# Substitutions in a minibinder against a DUF411 domain protein

The target, a DUF411 domain-containing protein from Pseudomonadota: MKTKKLALYTGIAAIVIGAGATTLALQADESAQPSATLTESEEAGQTITIYKSPNCGCCQSWAEHLATNGFDTRIVETDNLNEIKQQHGVPRDMASCHTALVDDLVIEGHVPANDILAYLEDPQFNTAGLSVPGMPHGTPGMETGRKDDYQVIAFNANGQQQVFREHKDY

The starting binder, a 79-residue helical minibinder: MSRREWLEELEREQEEYYELMVKGGYPPEDLYEYFMSQLFKHFGEEMSWEEIEELEYRLSKAKDIEDVVELFEEFLRRR

Backbone model:
């Protein structure tokens, strides 16, 4: 398959269009893409896209927590995180160091993987997202040696918020 | 918690927060994200996204926790 489109190709003028079209759509070897990353996420229950600033270490640690708990993680580094929060309706009092998406569900901040999975198994409250405000110590990715009590908050598009899960004495 | 009480608590615990984050191996940028997350949680409804962006820009230039506290005091005092 390799190169066969070549002559079919061969990089040429009239066939240029092909470049985008013909062949390659395909010139696949087998894998299409960054397949390059796919090897890691073999298990895949849930894909989660994680937007973070380039140098956020705790965001990266949280992503690793998700990957260890069965998520297929995709990291998108950006300097425009506040615009992403605005586009996805993250309330300002719920905002944190990263914003992630599972399909249309917003995951804001250091939400434990098990709480995300629990929500996905029994969705309620017309929830637009889950948040852990304030980057509490002891949350996944913030294991500093101190453990704060914290809550996972569900928020909806109507601006309503309620406690989804409470973490104390953990 | 009132704004003044929150700032006083921040000052009192500033060394503990700094040591836990830095000695825990978190890069300095995580410390600024932490302080921004605390500000969002306690005062986010009182700020516009434009004010938040201004504050984040100024925090990126802070050299130590005292700069952070002074910046927050200045910012909150204006409201």
């Amino acid at each position: 398959m390799k190169t066969k489109k070549l002559a079919l190709y061969t990089g040429i003028a009239a066939i240029v269009i092909g470049a985008g079209a013909t062949t390659l759509a395909l010139q696949a070897d087998e894998s299409a893409q960054p397949s390059a990353t796919l090897t890691e996420s073999e298990e895949a229950g849930q894909t989660i896209t994680i937007y973070k600033s380039p140098n956020c270490g705790c965001c990266q640690s949280w992503a690793e927590h998700l990957a260890t708990n069965g998520f297929d993680t995709r990291i998108v580094e950006t300097d425009n995180l506040n615009e992403i929060k605005q586009q996805h309706g993250v309330p300002r009092d719920m905002a944190s160091c990263h914003t992630a998406l599972v399909d249309d569900l917003v995951i804001e901040g250091h939400v434990p993987a098990n709480d995300i999975l629990a929500y996905l198994e029994d969705p309620q409250f017309n929830t637009a997202g889950l948040s852990v405000p304030g980057m509490p110590h002891g949350t996944p990715g913030m294991e500093t040696g101190r453990k704060d009590d914290y809550q996972v908050i569900a928020f909806n598009a109507n601006g309503q918020q309620q406690v989804f899960r409470e973490h104390k004495d953990y | 918690m009132s704004r003044r009480e929150w700032l006083e608590e921040l000052e009192r615990e500033q060394e503990e927060y700094y040591e836990l984050m830095v000695k825990g191996g978190y890069p300095p940028e995580d410390l600024y994200e932490y302080f921004m997350s605390q500000l969002f949680k306690h005062f986010g409804e009182e700020m516009s996204w434009e004010e938040i962006e201004e504050l984040e820009y100024r925090l990126s230039k802070a050299k130590d926790i005292e700069d952070v506290v002074e910046l927050f005091e200045e910012f909150l005092r204006r409201r």

The site consisted mostly of loops. Binder helix 2 ran from target N55–C58, past P133–M135, to R92 and D93. Helix 1 lay against target M142–R146, and helix 3 met the target helix bearing N82, K85 and Q86.

Every structure here, and every gain, loss or neutral effect, was computed rather than measured. Each mutant was made from, and compared with, the best design so far, called the parent.

## F40M

Binder F40, on helix 2, rested against target R92 and A95. The F40M mutant was predicted to bind more strongly than the parent and was carried forward. Methionine kept only the A95 contact, so the benefit may have come from a flexible chain fitting more easily than a rigid ring.

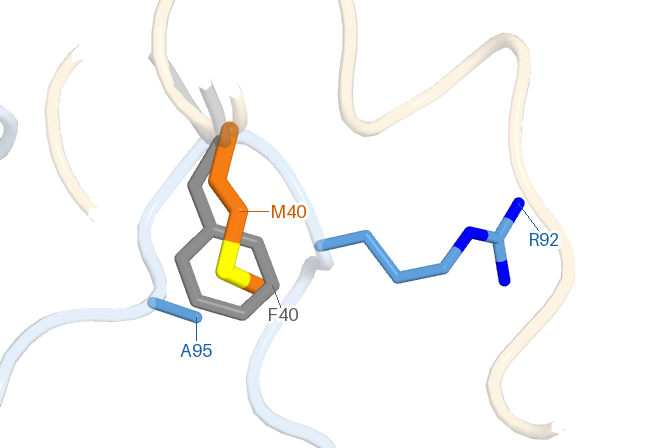
F40M beside target R92 and A95, with the old binder overlaid on the new pose, the old side chain gray, the new one orange and target residues blue. Throughout, dashed lines are the polar contacts of just the one model drawn; only those that persist from model to model count as bonds in the text.

## D30S

Binder D30, early in helix 2, sat against target G57 and C58 and hydrogen-bonded to their backbone. Computed binding of D30S was far weaker than the parent's. Serine only grazed target N55, and the binder shifted, losing contacts with target C58, G134 and M142. The carboxylate probably anchored this end of the helix to backbone NH groups.

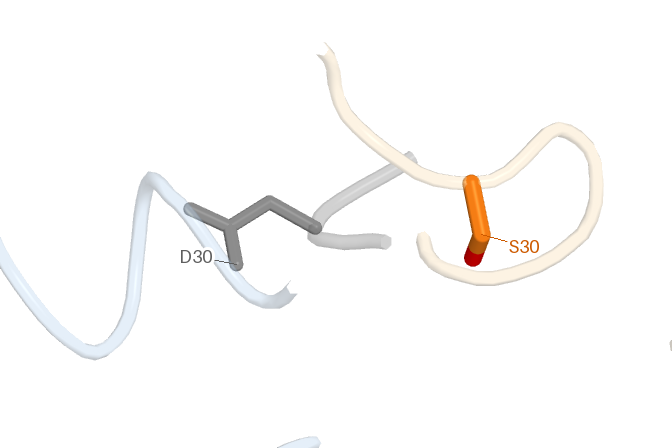
D30S, with the old binder overlaid on the new pose and no target residue near enough to draw.

## M40K

Binder M40 touched target A95. Relative to the parent, M40K made an equivalent binder in the prediction, and methionine stayed. Lysine still reached A95, although the pose moved and binder E45 lost its bonds to target R92. Flexible, unbranched chains seemed to suit this position, charged or not.

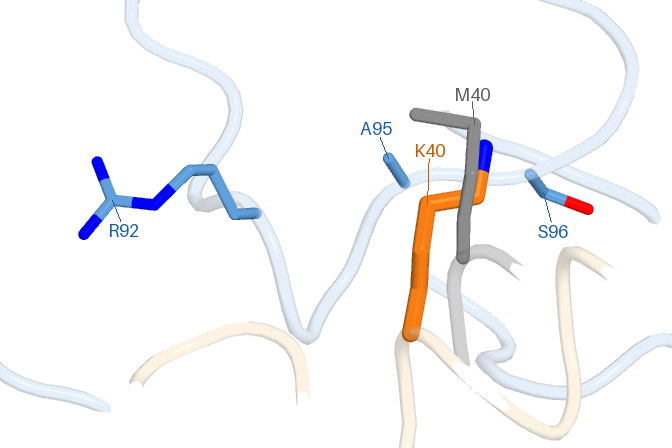
M40K with target R92, A95 and S96.

## E11K

Binder E11, on helix 1, touched target K5, outside the main site. I read E11K as a non-event for predicted binding, and it was not kept. Lysine found no lasting partner, and the binder shifted, drawing its M21 away from target M142 and T144. The K5 contact apparently mattered little.

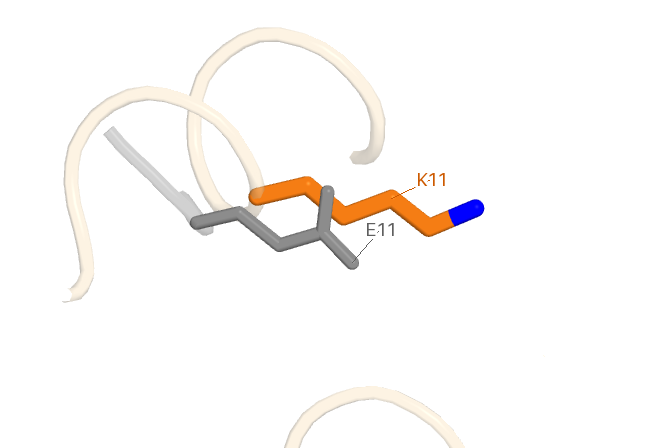
E11K, with the old binder overlaid on the new pose and no target residue within drawing range.

## G44L

Binder G44, late in helix 2, hydrogen-bonded through its backbone to target R92. In G44L, modelled recognition of the target was far poorer. The mutant could not be placed reliably, leaving no contacts to interpret. A bulky side chain may have obstructed the close approach of R92.

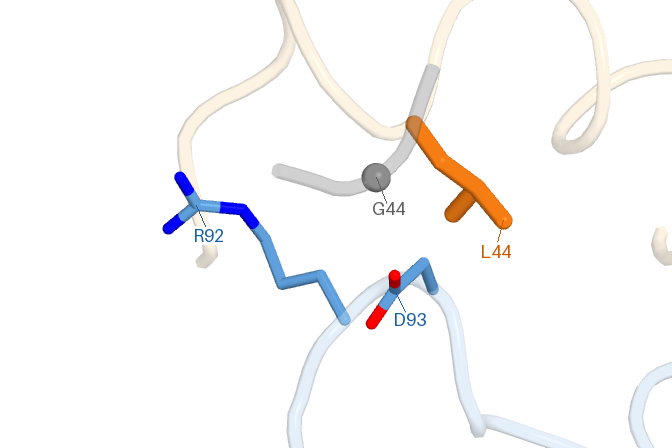
G44L with target R92 and D93.

## E45D

In the parent, E45 on helix 2 formed a salt bridge with target R92 and hydrogen-bonded to the backbone of R92 and D93, despite lying near D93's negative charge. E45D was predicted to bind about as strongly as the parent, which stayed. The shorter aspartate remained against D93 but lost those bonds, suggesting that they contributed little overall.

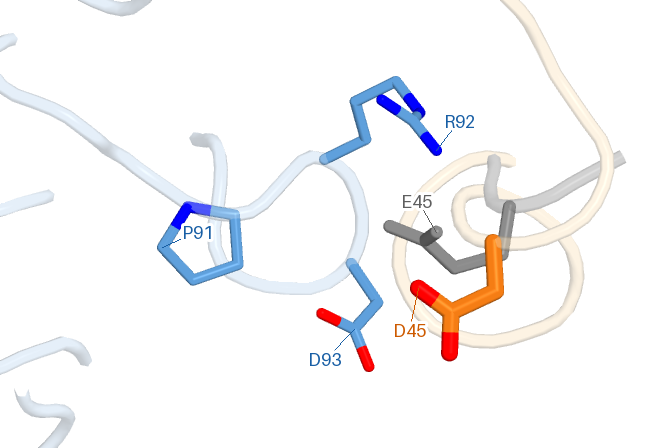
E45D with target P91, R92 and D93.

## E45R

E45R reversed the charge of the same binder glutamate beside target R92 and D93. Computed binding was on par with the parent's, so glutamate remained. Arginine formed a salt bridge with D93, while binder M21 lost touch with target T144. Position 45 appeared to accommodate either charge.

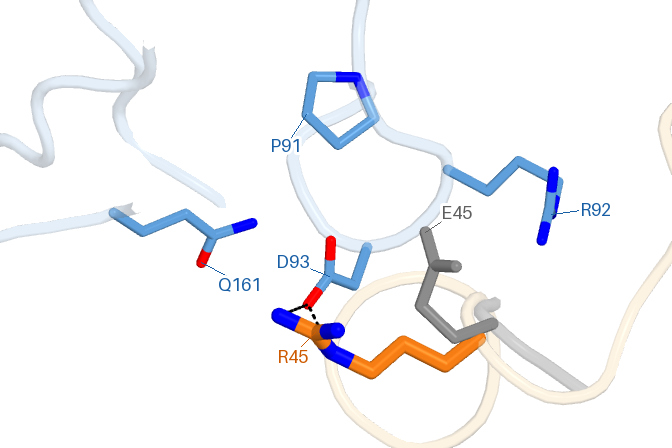
E45R with target P91, R92, D93 and Q161.

## R4K

Binder R4, early in helix 1, had no persistent contact with the target. R4K gave a binder predicted to match the parent and was not retained. Lysine was equally unengaged, as one might expect of a conservative substitution away from the interface.

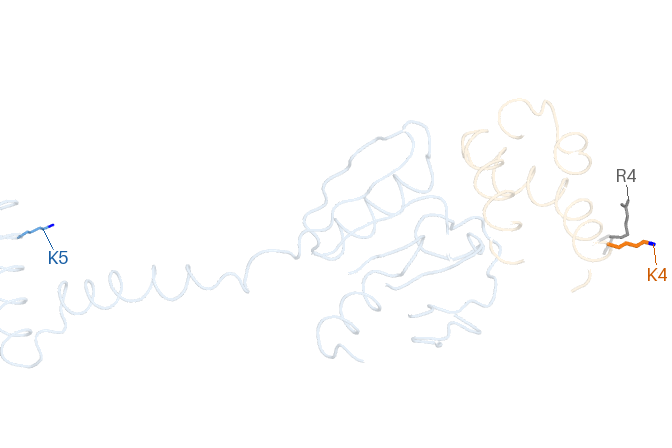
R4K with target K5.

## Q14V

Binder Q14, also on helix 1, lacked a regular target partner. To my eye, Q14V was neutral for modelled binding, and the parent stood. Valine found no partner either. The pose shifted so that target M142 met binder Y34 instead of M21, perhaps an even exchange.

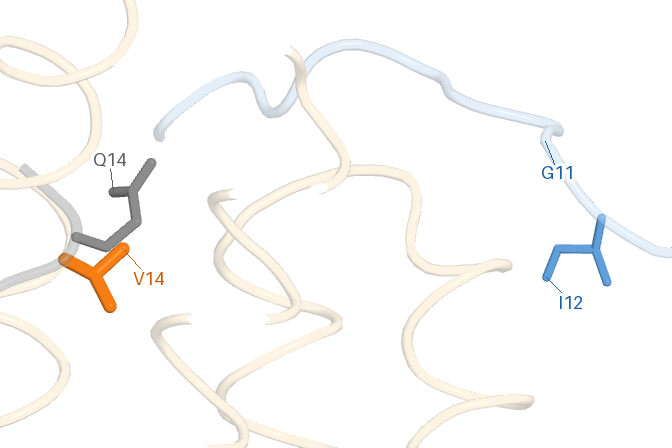
Q14V with target G11 and I12.

## E11M

E11M replaced the binder glutamate next to target K5 with a nonpolar chain. Predicted recognition was intact but no better, so E11 stayed. Methionine held no stable contact, and the changes elsewhere included binder Y26 reaching target G57. As with lysine, giving up K5 seemed to cost little.

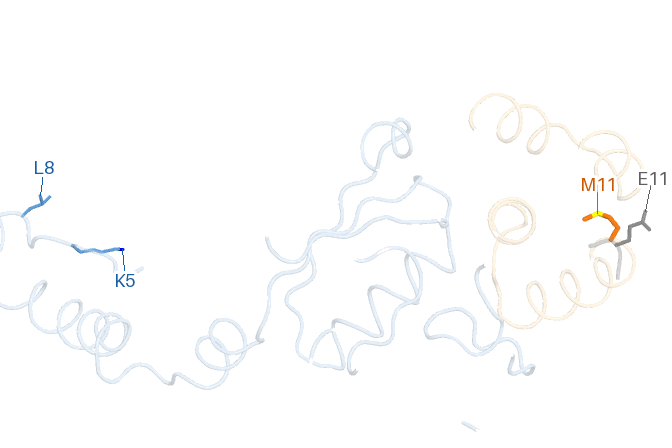
E11M with target K5 and L8.

## K41P

Binder K41, within helix 2, lay against target P133 and G134. K41P was predicted to bind far less strongly than the parent. Proline retained only P133, and in the shifted pose binder S37 lost its hydrogen bond to target G134. New helix 1 contacts with target H137 and R146 did not compensate. Lacking a backbone NH, proline probably distorted the main binding helix.

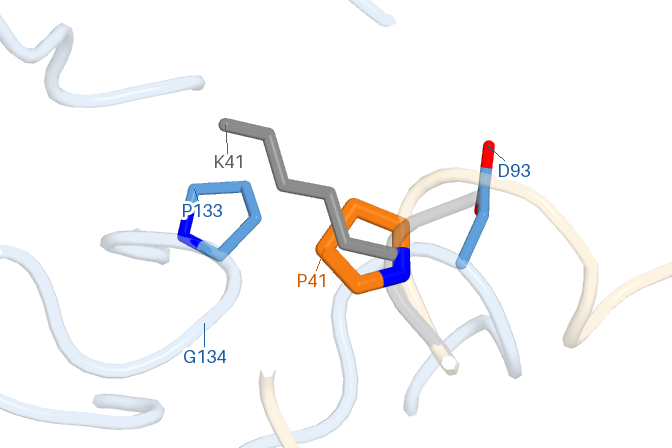
K41P with target D93, P133 and G134.

## W49Y

Binder W49, on helix 3, spread across target N82, K85, Q86 and R92. Modelled binding of W49Y was much weaker than the parent's. Tyrosine reached only Q86 and R92, and the binder moved, losing hydrogen bonds to target G134 and G141. The broad indole likely covered these long polar side chains in a way that a smaller ring could not.

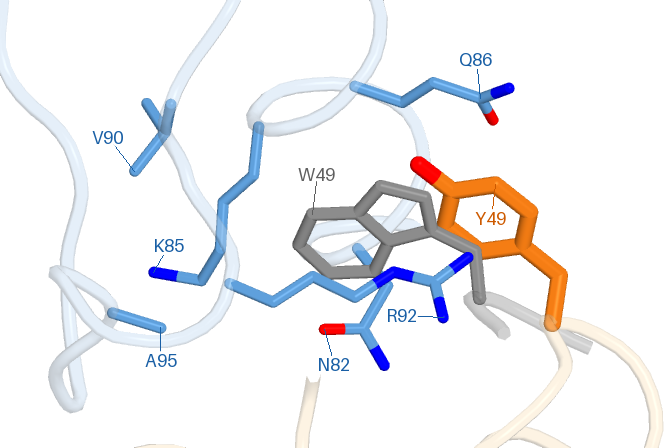
W49Y with target N82, K85, Q86, V90, R92 and A95.

## E13D

Binder E13, on helix 1, formed a salt bridge with target R146. E13D left the binder about as good as the parent by computation and was not adopted. Aspartate no longer held R146, which suggested that this ion pair was dispensable.

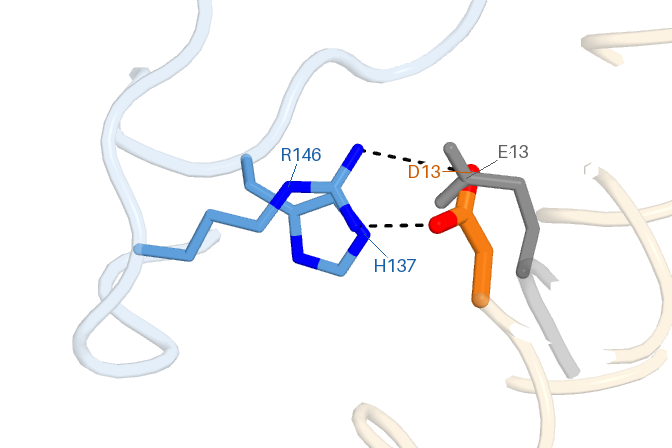
E13D with target H137 and R146.

## E8M

Binder E8, on helix 1, made no sustained target contact. I saw E8M as making no real difference to predicted binding, and glutamate stayed. Methionine did not engage the target either. Binder Y17 gained contact with target M142 while binder E45 lost a hydrogen bond to target R92, apparently with little net effect.

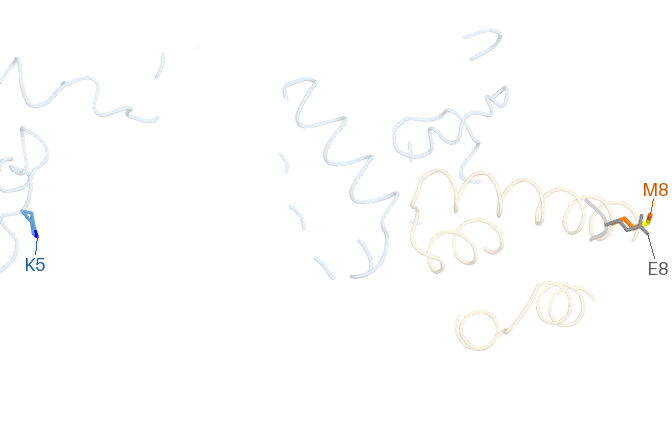
E8M with target K5.

## E70Y

Binder E70 sat on helix 4, without a consistent target partner. In E70Y, computed recognition was essentially unchanged, and the parent was kept. Tyrosine also went unpartnered, presumably because this helix lay outside the binding face.

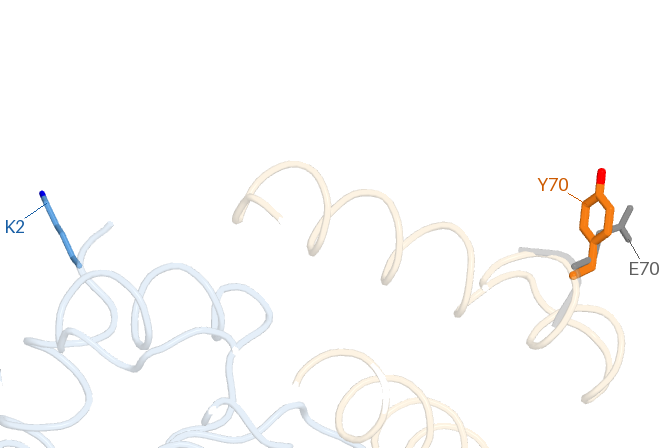
E70Y with target K2.

## Y34K

Binder Y34, midway along helix 2, leaned on target M135. Y34K was predicted to bind more strongly and became the new parent, with F40M retained. Lysine lay along target M135 and H137 and hydrogen-bonded to the backbone of G134 and M135. The binder resettled, bringing its L20 and M21 onto target H137 and its M40 off target A95. The likely advantage was an amino group that could satisfy the loop's carbonyls while the aliphatic stem preserved packing.

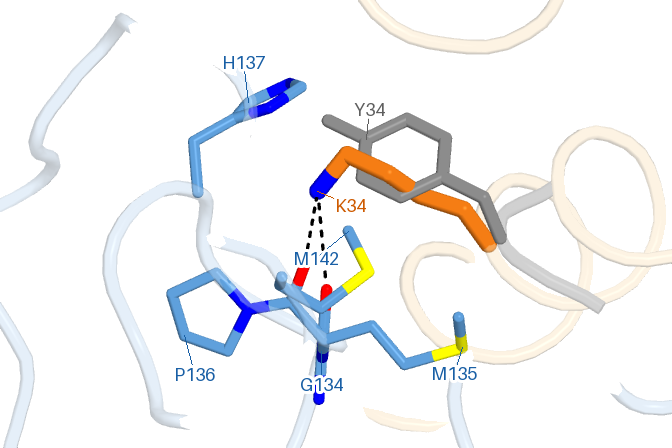
Y34K with target G134, M135, P136, H137 and M142.

## Y17K

In the new parent, Y17 on helix 1 rested against target H137. Relative to that parent, Y17K made a far poorer binder in the prediction. No trustworthy pose emerged, so the cause was uncertain, but the ring may have supported both the H137 contact and the binder's own fold.

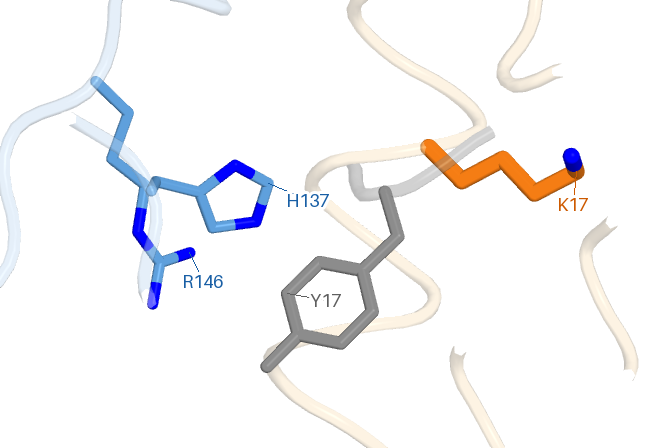
Y17K with target H137 and R146, the mutant overlaid on the parent's pose.

## S37A

Binder S37, on helix 2, nestled against target G134 and M135 and hydrogen-bonded to the G134 backbone. As I saw it, S37A was a loss for predicted binding, and serine stayed. Alanine kept the packing without the hydrogen bond, and binder M21 lost contact with target H137. The missing hydroxyl was the simplest explanation.

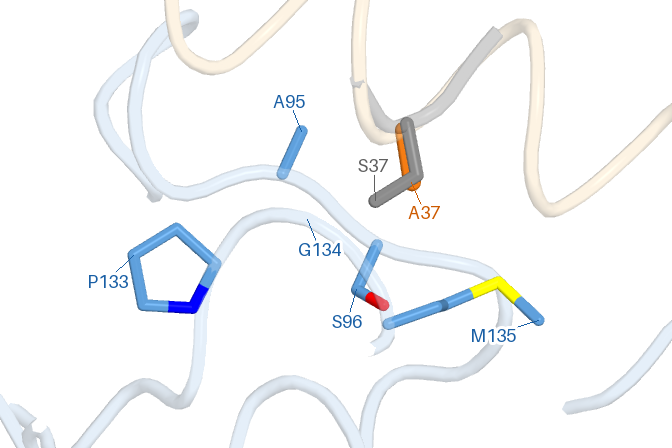
S37A with target A95, S96, P133, G134 and M135.

## The final design and what the target wants

The best design combined F40M and Y34K and was predicted to bind far better than the start, with a confidently modelled interface.

Its sequence: MSRREWLEELEREQEEYYELMVKGGYPPEDLYEKFMSQLMKHFGEEMSWEEIEELEYRLSKAKDIEDVVELFEEFLRRR

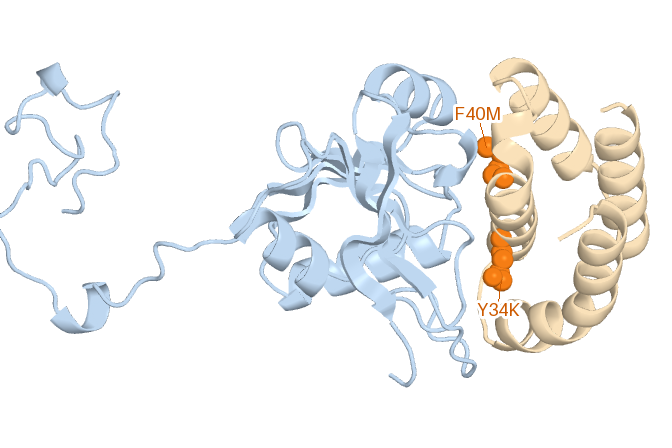
The whole final complex, with the target pale blue, the binder pale orange and side chains that differ from the start as orange spheres.

The predictions favored a binder whose helix 2 offered polar side chains to the backbone of the target's loops: aspartate at 30 for target G57 and C58, lysine at 34 for G134 and M135, and serine at 37 for G134. Around these they favored tyrosine at binder position 17 against target H137, and tryptophan at 49 across target N82, K85, Q86 and R92. At binder position 40, a flexible methionine was preferred to phenylalanine, and lysine served about as well.

They disfavored trimming binder D30, S37 or W49, putting lysine at 17, introducing proline at 41, or replacing G44 with bulky leucine beside target R92. Binder positions 4, 8, 11, 13, 14, 45 and 70 tolerated the substitutions tried without a predicted gain. Overall, the models rewarded close fit and hydrogen bonds to the loops around target G57 and G134 more than the salt bridges made from binder positions 13 and 45.